# Editing a minibinder against a Bacteroidales HD domain protein

The target is an HD domain-containing protein from Bacteroidales, possibly just one domain of it, and the binder is a helical miniprotein of 74 residues. All structures and binding effects here come from computational prediction rather than laboratory tests.

Target sequence: MDYQAIINKYYPEDNELRHILLVHSRAVADKALAIADRHPELSLDRQFIEEAAMLHDIGIVRCNAPGIQCFGTEPYICHGRIGAEMLRAEGFPQHARVCERHTGAGITRSQIIAQKLPLPEQDFLPETMEEKIICYADKFFSKSHLDEEKTIEQAIASLSKFGEEGVARFREWVKIF

Starting binder: QREEEEEEIEEEMRRILAEYEDMDDEEIRFILEIILYRMGSLEAKLNFYYKVRRENPKLAAIILNIIERMRRRQ

The starting design lays its second helix across the target. Binder F30 sits against target Y76, I77, T103 and F162, while binder E26 and E33 hydrogen-bond to the target's backbone on either side. Helix 1 reaches target K161, and helix 4 meets target N64, E74 and P75.

## 1. R15Y/D25S/E33M

Following R15Y/D25S/E33M, the binder is predicted to bind far less tightly than the starting design. No reliable pose emerges, so the new contacts are unknown. Methionine cannot replace the hydrogen bonds from binder E33 to the backbone of target Y76 and I77, a plausible cause, though the other edits may contribute.

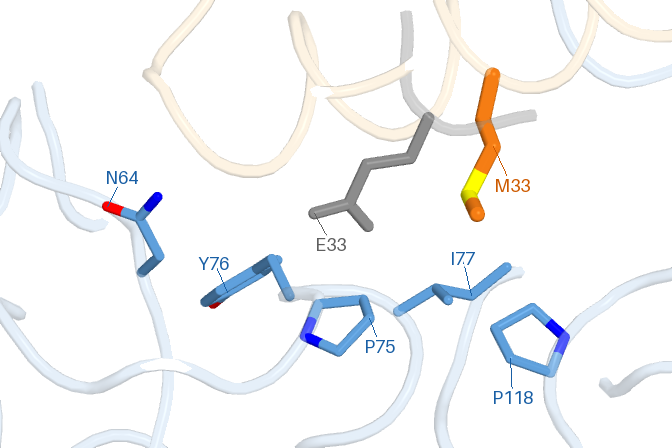
E33M near target P75, Y76 and I77, with the old side chain gray, the new one orange and target residues blue. In every panel, a dashed line is a polar contact in that particular model; the text follows the consensus of the predictions, so the two can differ.

## 2. E19D/D25N/E27Q

With E19D/D25N/E27Q, the modelled binder performs about like the starting design, which stays in place. Binder D19 gains a salt bridge to target K161, and binder N25 a hydrogen bond to the backbone of target G67. Binder Q27 still bonds to target S158 but leaves F162. These conservative swaps seem to balance out.

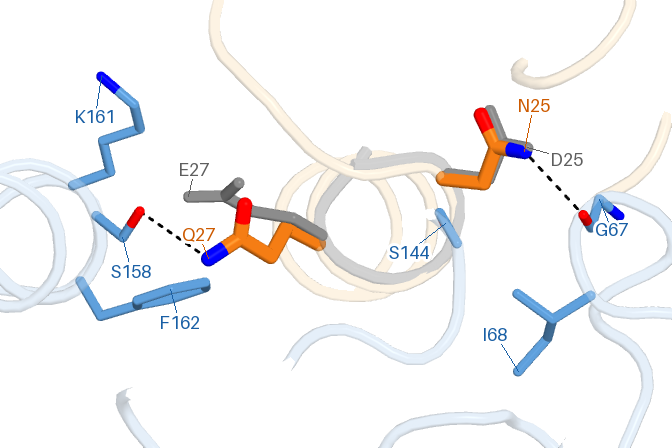
D25N and E27Q with target G67, S144, S158 and F162.

## 3. R69M/R72A

In helix 4, R69M/R72A strengthens predicted binding. Binder R69 touched target N64, and methionine adds target P75, whose nonpolar ring suits a greasy side chain. Binder position 72 has no lasting contact before or after. The added packing may explain the gain, but neither edit is tested alone. Both are carried forward.

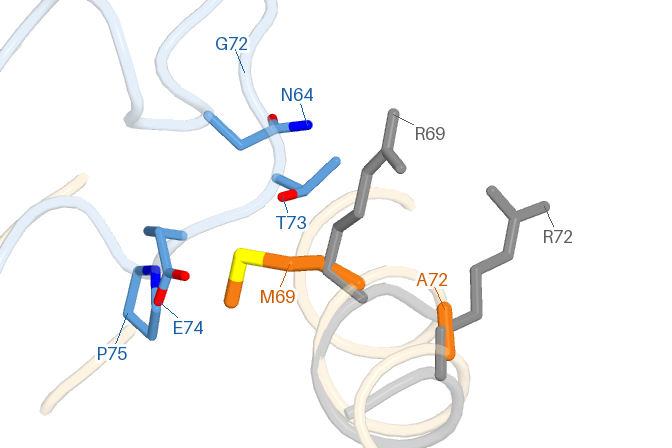
R69M and R72A with target N64, E74 and P75.

## 4. F30V/E33M

As for F30V/E33M, predicted binding suffers badly against the best design so far, and the binder cannot be placed with confidence. Valine may be too short to span the target's Y76, I77 and F162 patch, while methionine again removes the carboxylate that bonds to the target backbone. Either loss could be responsible.

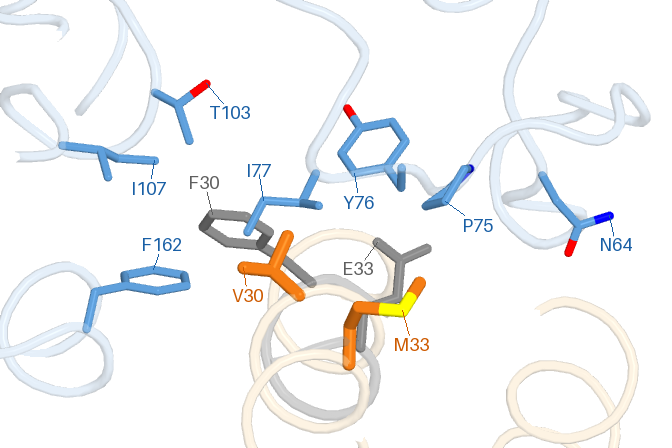
F30V and E33M with target P75, Y76, I77 and F162.

## 5. Y37H/R73A

Basically, Y37H/R73A pushes predicted binding downward. Binder Y37 spanned target P75 and P118, but the smaller histidine reaches only P118. Alanine gives up binder R73's salt bridge to target E74 and its contact with P75. Uncovering that proline from two sides may be the cost.

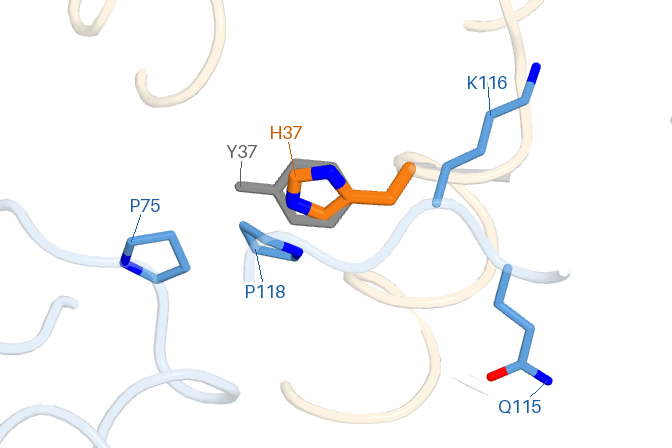
Y37H with target P75 and P118.

## 6. E19D/R73N

The E19D/R73N mutant is expected to bind about as well as the best design so far, and is not kept. Binder D19 still rests on target K161. At binder position 73, a hydrogen bond to the backbone of target T73 replaces contacts with target E74 and P75, suggesting that the salt bridge is dispensable.

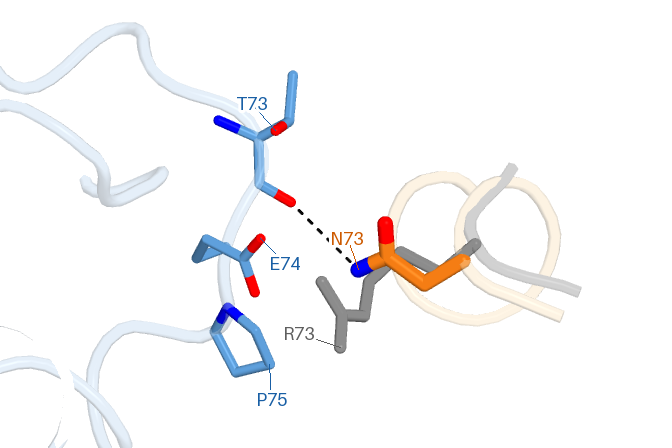
R73N with target T73, E74 and P75.

## 7. E26H/F30D/I34S

After E26H/F30D/I34S, the binder is predicted to hold the target far less tightly, with no trustworthy pose. Aspartate would put a charge against a hydrophobic patch, and serine removes the nonpolar bulk that met target I77. Histidine may also disrupt binder E26's hydrogen bonds to target K143 and S144.

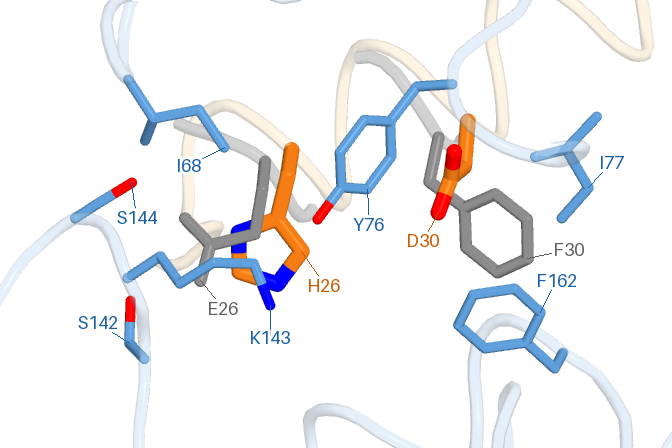
E26H and F30D with target Y76, I77, K143, S144 and F162.

## 8. F30L/M69H/R73W

Assessed with F30L/M69H/R73W, the binder roughly matches the best design so far in predicted binding, and the edits are set aside. Binder L30 loses target T103 but keeps Y76, I77 and F162, so an aromatic ring seems unnecessary there. Binder H69 and W73 both leave target P75 and pick up target T73.

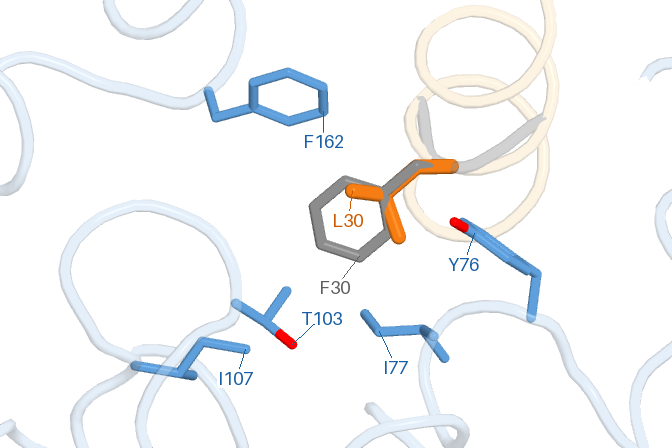
F30L with target Y76, I77, T103 and F162.

## 9. E19V/M23Y/D24Q

In helix 1 and the following loop, E19V/M23Y/D24Q weakens computed binding. Binder V19 and Y23 still lean on target K161. Binder Q24 gains a hydrogen bond to target H145 but lacks aspartate's salt bridge to target K150. Removing two negative charges near these lysines may be what hurts.

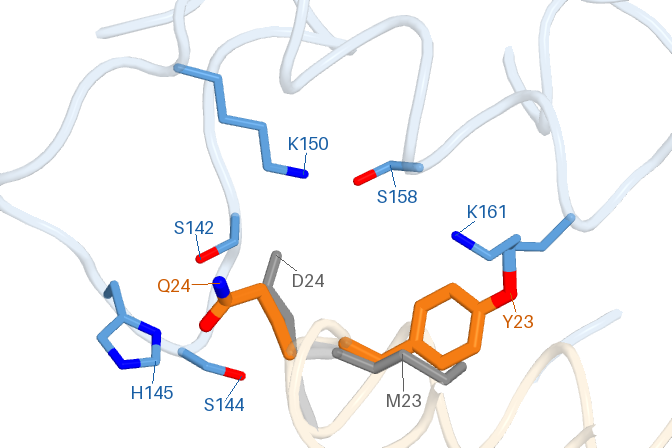
D24Q and M23Y with target S142, H145, K150 and K161.

## 10. I31L/I35R

In the case of I31L/I35R, predicted binding is essentially unaffected, and the mutant is not kept. Binder L31 holds on to target F162 but lets go of K161. Binder R35 hydrogen-bonds to that lysine's backbone from a previously idle position, with no evident net benefit.

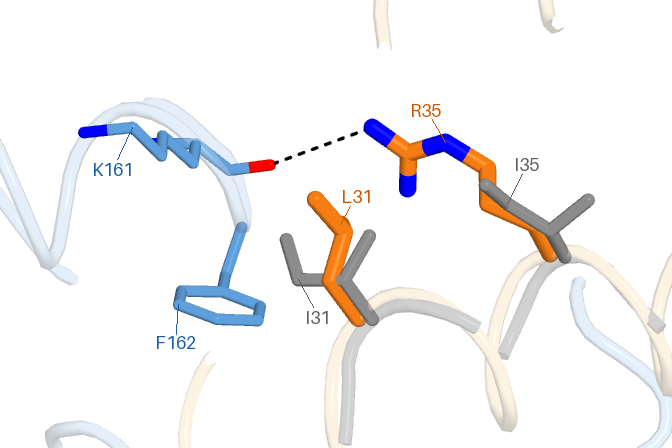
I31L and I35R with target K161 and F162.

## 11. E26N/E27T/R29W

Put simply, E26N/E27T/R29W lowers predicted binding. The shorter binder N26 loses target I68, S142 and S144. Binder T27 gives up a salt bridge to target K150 and a hydrogen bond to S158, and binder W29 drops arginine's hydrogen bonds to target N64. New packing on target P66 and F162 apparently cannot repay these losses.

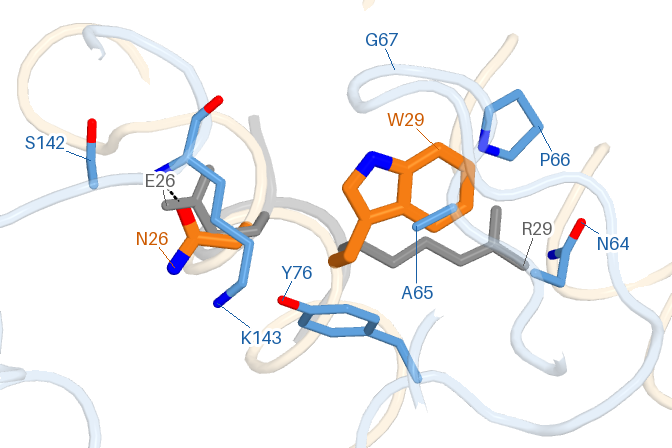
E26N and R29W with target N64, P66, Y76 and K143.

## 12. E26F/R38F

The E26F/R38F mutant is expected to bind far worse. Binder F26 still lies against target I68, Y76 and K143, but its ring cannot make glutamate's hydrogen bonds to target K143 and S144. The nearby salt bridge from binder D24 to target K150 also goes. Binder position 38 only grazes the target either way, making E26F the likelier cause.

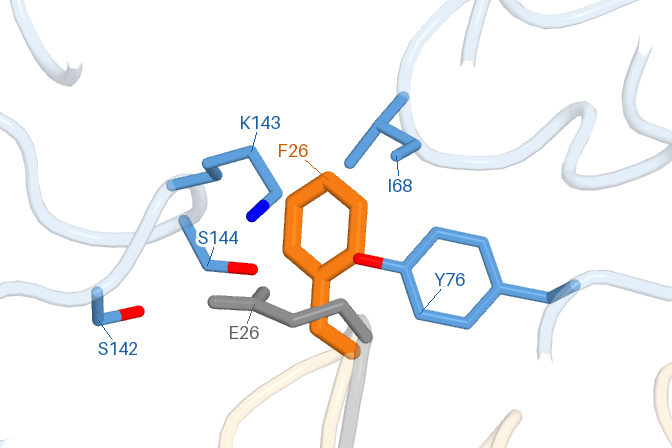
E26F with target I68, Y76, K143 and S144.

## 13. F30L/I31L/R73N

Following F30L/I31L/R73N, the binder is predicted to bind more tightly, and all three edits are carried forward. Binder L30 covers target Y76, I77 and F162, binder L31 also meets F162, and binder N73 bonds to the backbone of target T73. Nearby, binder E26 gains a hydrogen bond to target Y76, while binder D24 trades its salt bridge for a hydrogen bond to target S142.

Each edit appeared earlier in a neutral mutant with different partners, and the contacts do not clearly explain why this combination helps. Leucine's strong preference for helices may play a part.

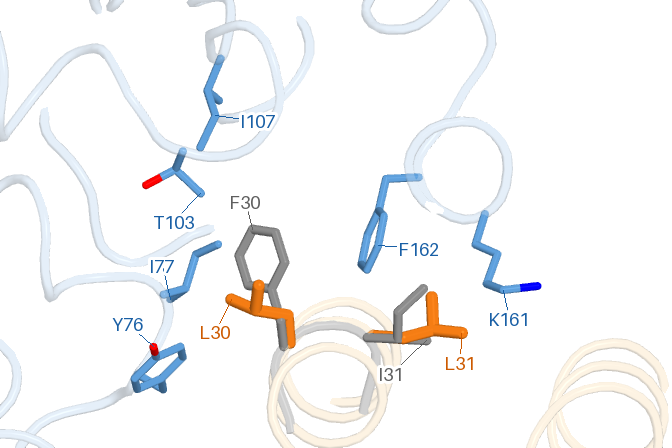
F30L and I31L with target Y76, I77, K161 and F162.

## 14. R15Q/D25A/M39A

With R15Q/D25A/M39A, the modelled binder performs like the best design so far and does not replace it. Binder Q15 loses arginine's hydrogen bond to target K161, and binder position 39 has no stable contact either way. Binder A25 still touches target G67 and bonds to S144, a bond made through the binder's backbone that needs no aspartate.

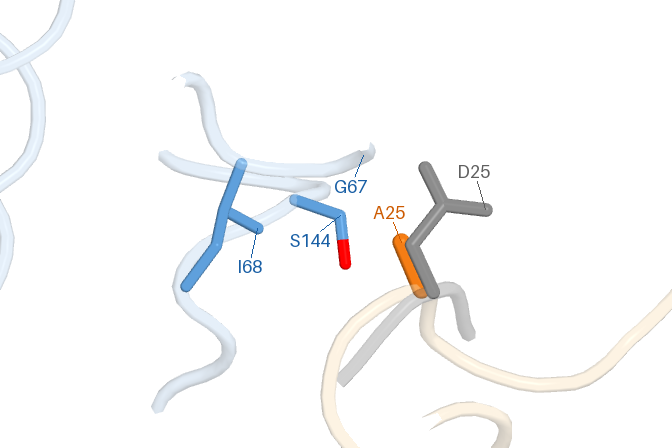
D25A with target G67, I68 and S144.

## 15. D25S/L31N/Y37K

Along helix 2, D25S/L31N/Y37K greatly weakens predicted binding. Binder S25 keeps its backbone bond but loses target G67. The binder's polar N31 scarcely reaches target F162, and binder K37 abandons target P75 and P118 for K116. Losing hydrophobic contact at two sites is a likely explanation.

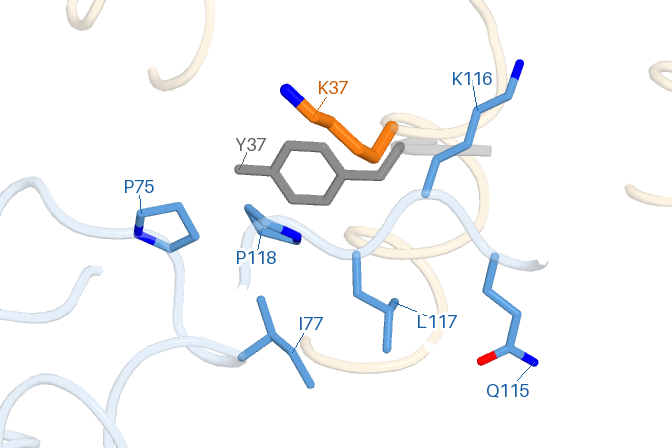
Y37K with target P75, K116 and P118.

## 16. E19M/E26Q/R38Q

As for E19M/E26Q/R38Q, computed binding is about unchanged, and the edits are not kept. Binder M19 settles on target K161, and binder Q38 preserves the backbone bond to target Q115. Binder Q26 loses the hydrogen bond to target Y76 and swaps a salt bridge with target K143 for a bond to its backbone. Reach and hydrogen bonding may therefore matter more than charge here.

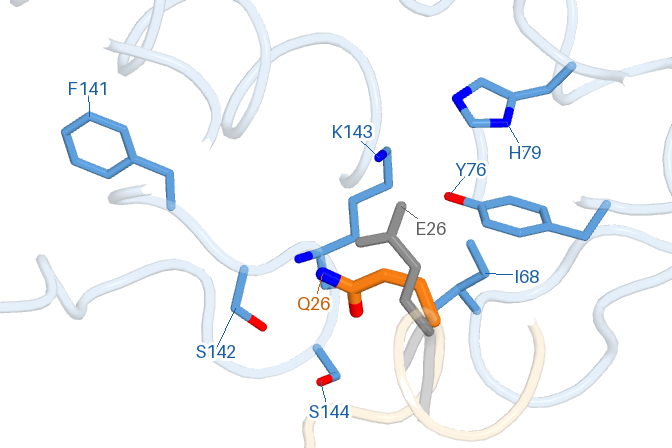
E26Q with target Y76, K143 and S144.

## The final design and what the target wants

The best design overall is mutant 13, which carries F30L/I31L/R69M/R72A/R73N. It has a confidently modelled interface and is predicted to bind better than the start.

Final binder: QREEEEEEIEEEMRRILAEYEDMDDEEIRLLLEIILYRMGSLEAKLNFYYKVRRENPKLAAIILNIIEMMRANQ

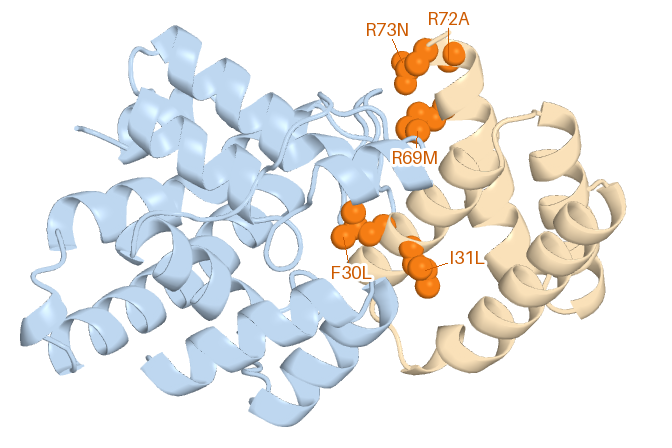
The final complex, with the target pale blue, the binder pale orange and side chains that differ from the start as orange spheres.

Because every mutant combines edits, these preferences are inferences. The predictions favor an interface carried by binder helix 2, with a hydrophobic center: leucines at 30 and 31 against the target's Y76, I77 and F162 patch, and tyrosine at 37 across target P75 and P118. On binder helix 4, they favor methionine at 69 beside target P75, together with alanine at 72, while 73 can do without its charge.

Around that center, the predictions favor hydrogen-bonding side chains on the binder: glutamate or glutamine at 26 for target K143 and at 27 for target S158, arginine at 29 for target N64, and glutamate at 33 for the backbone of target Y76 and I77. They also lean toward keeping aspartate at 24. They argue against shrinking position 30 to valine, putting polar or charged residues in the hydrophobic center, and replacing the hydrogen-bonding side chains at 26 and 33 with greasy ones.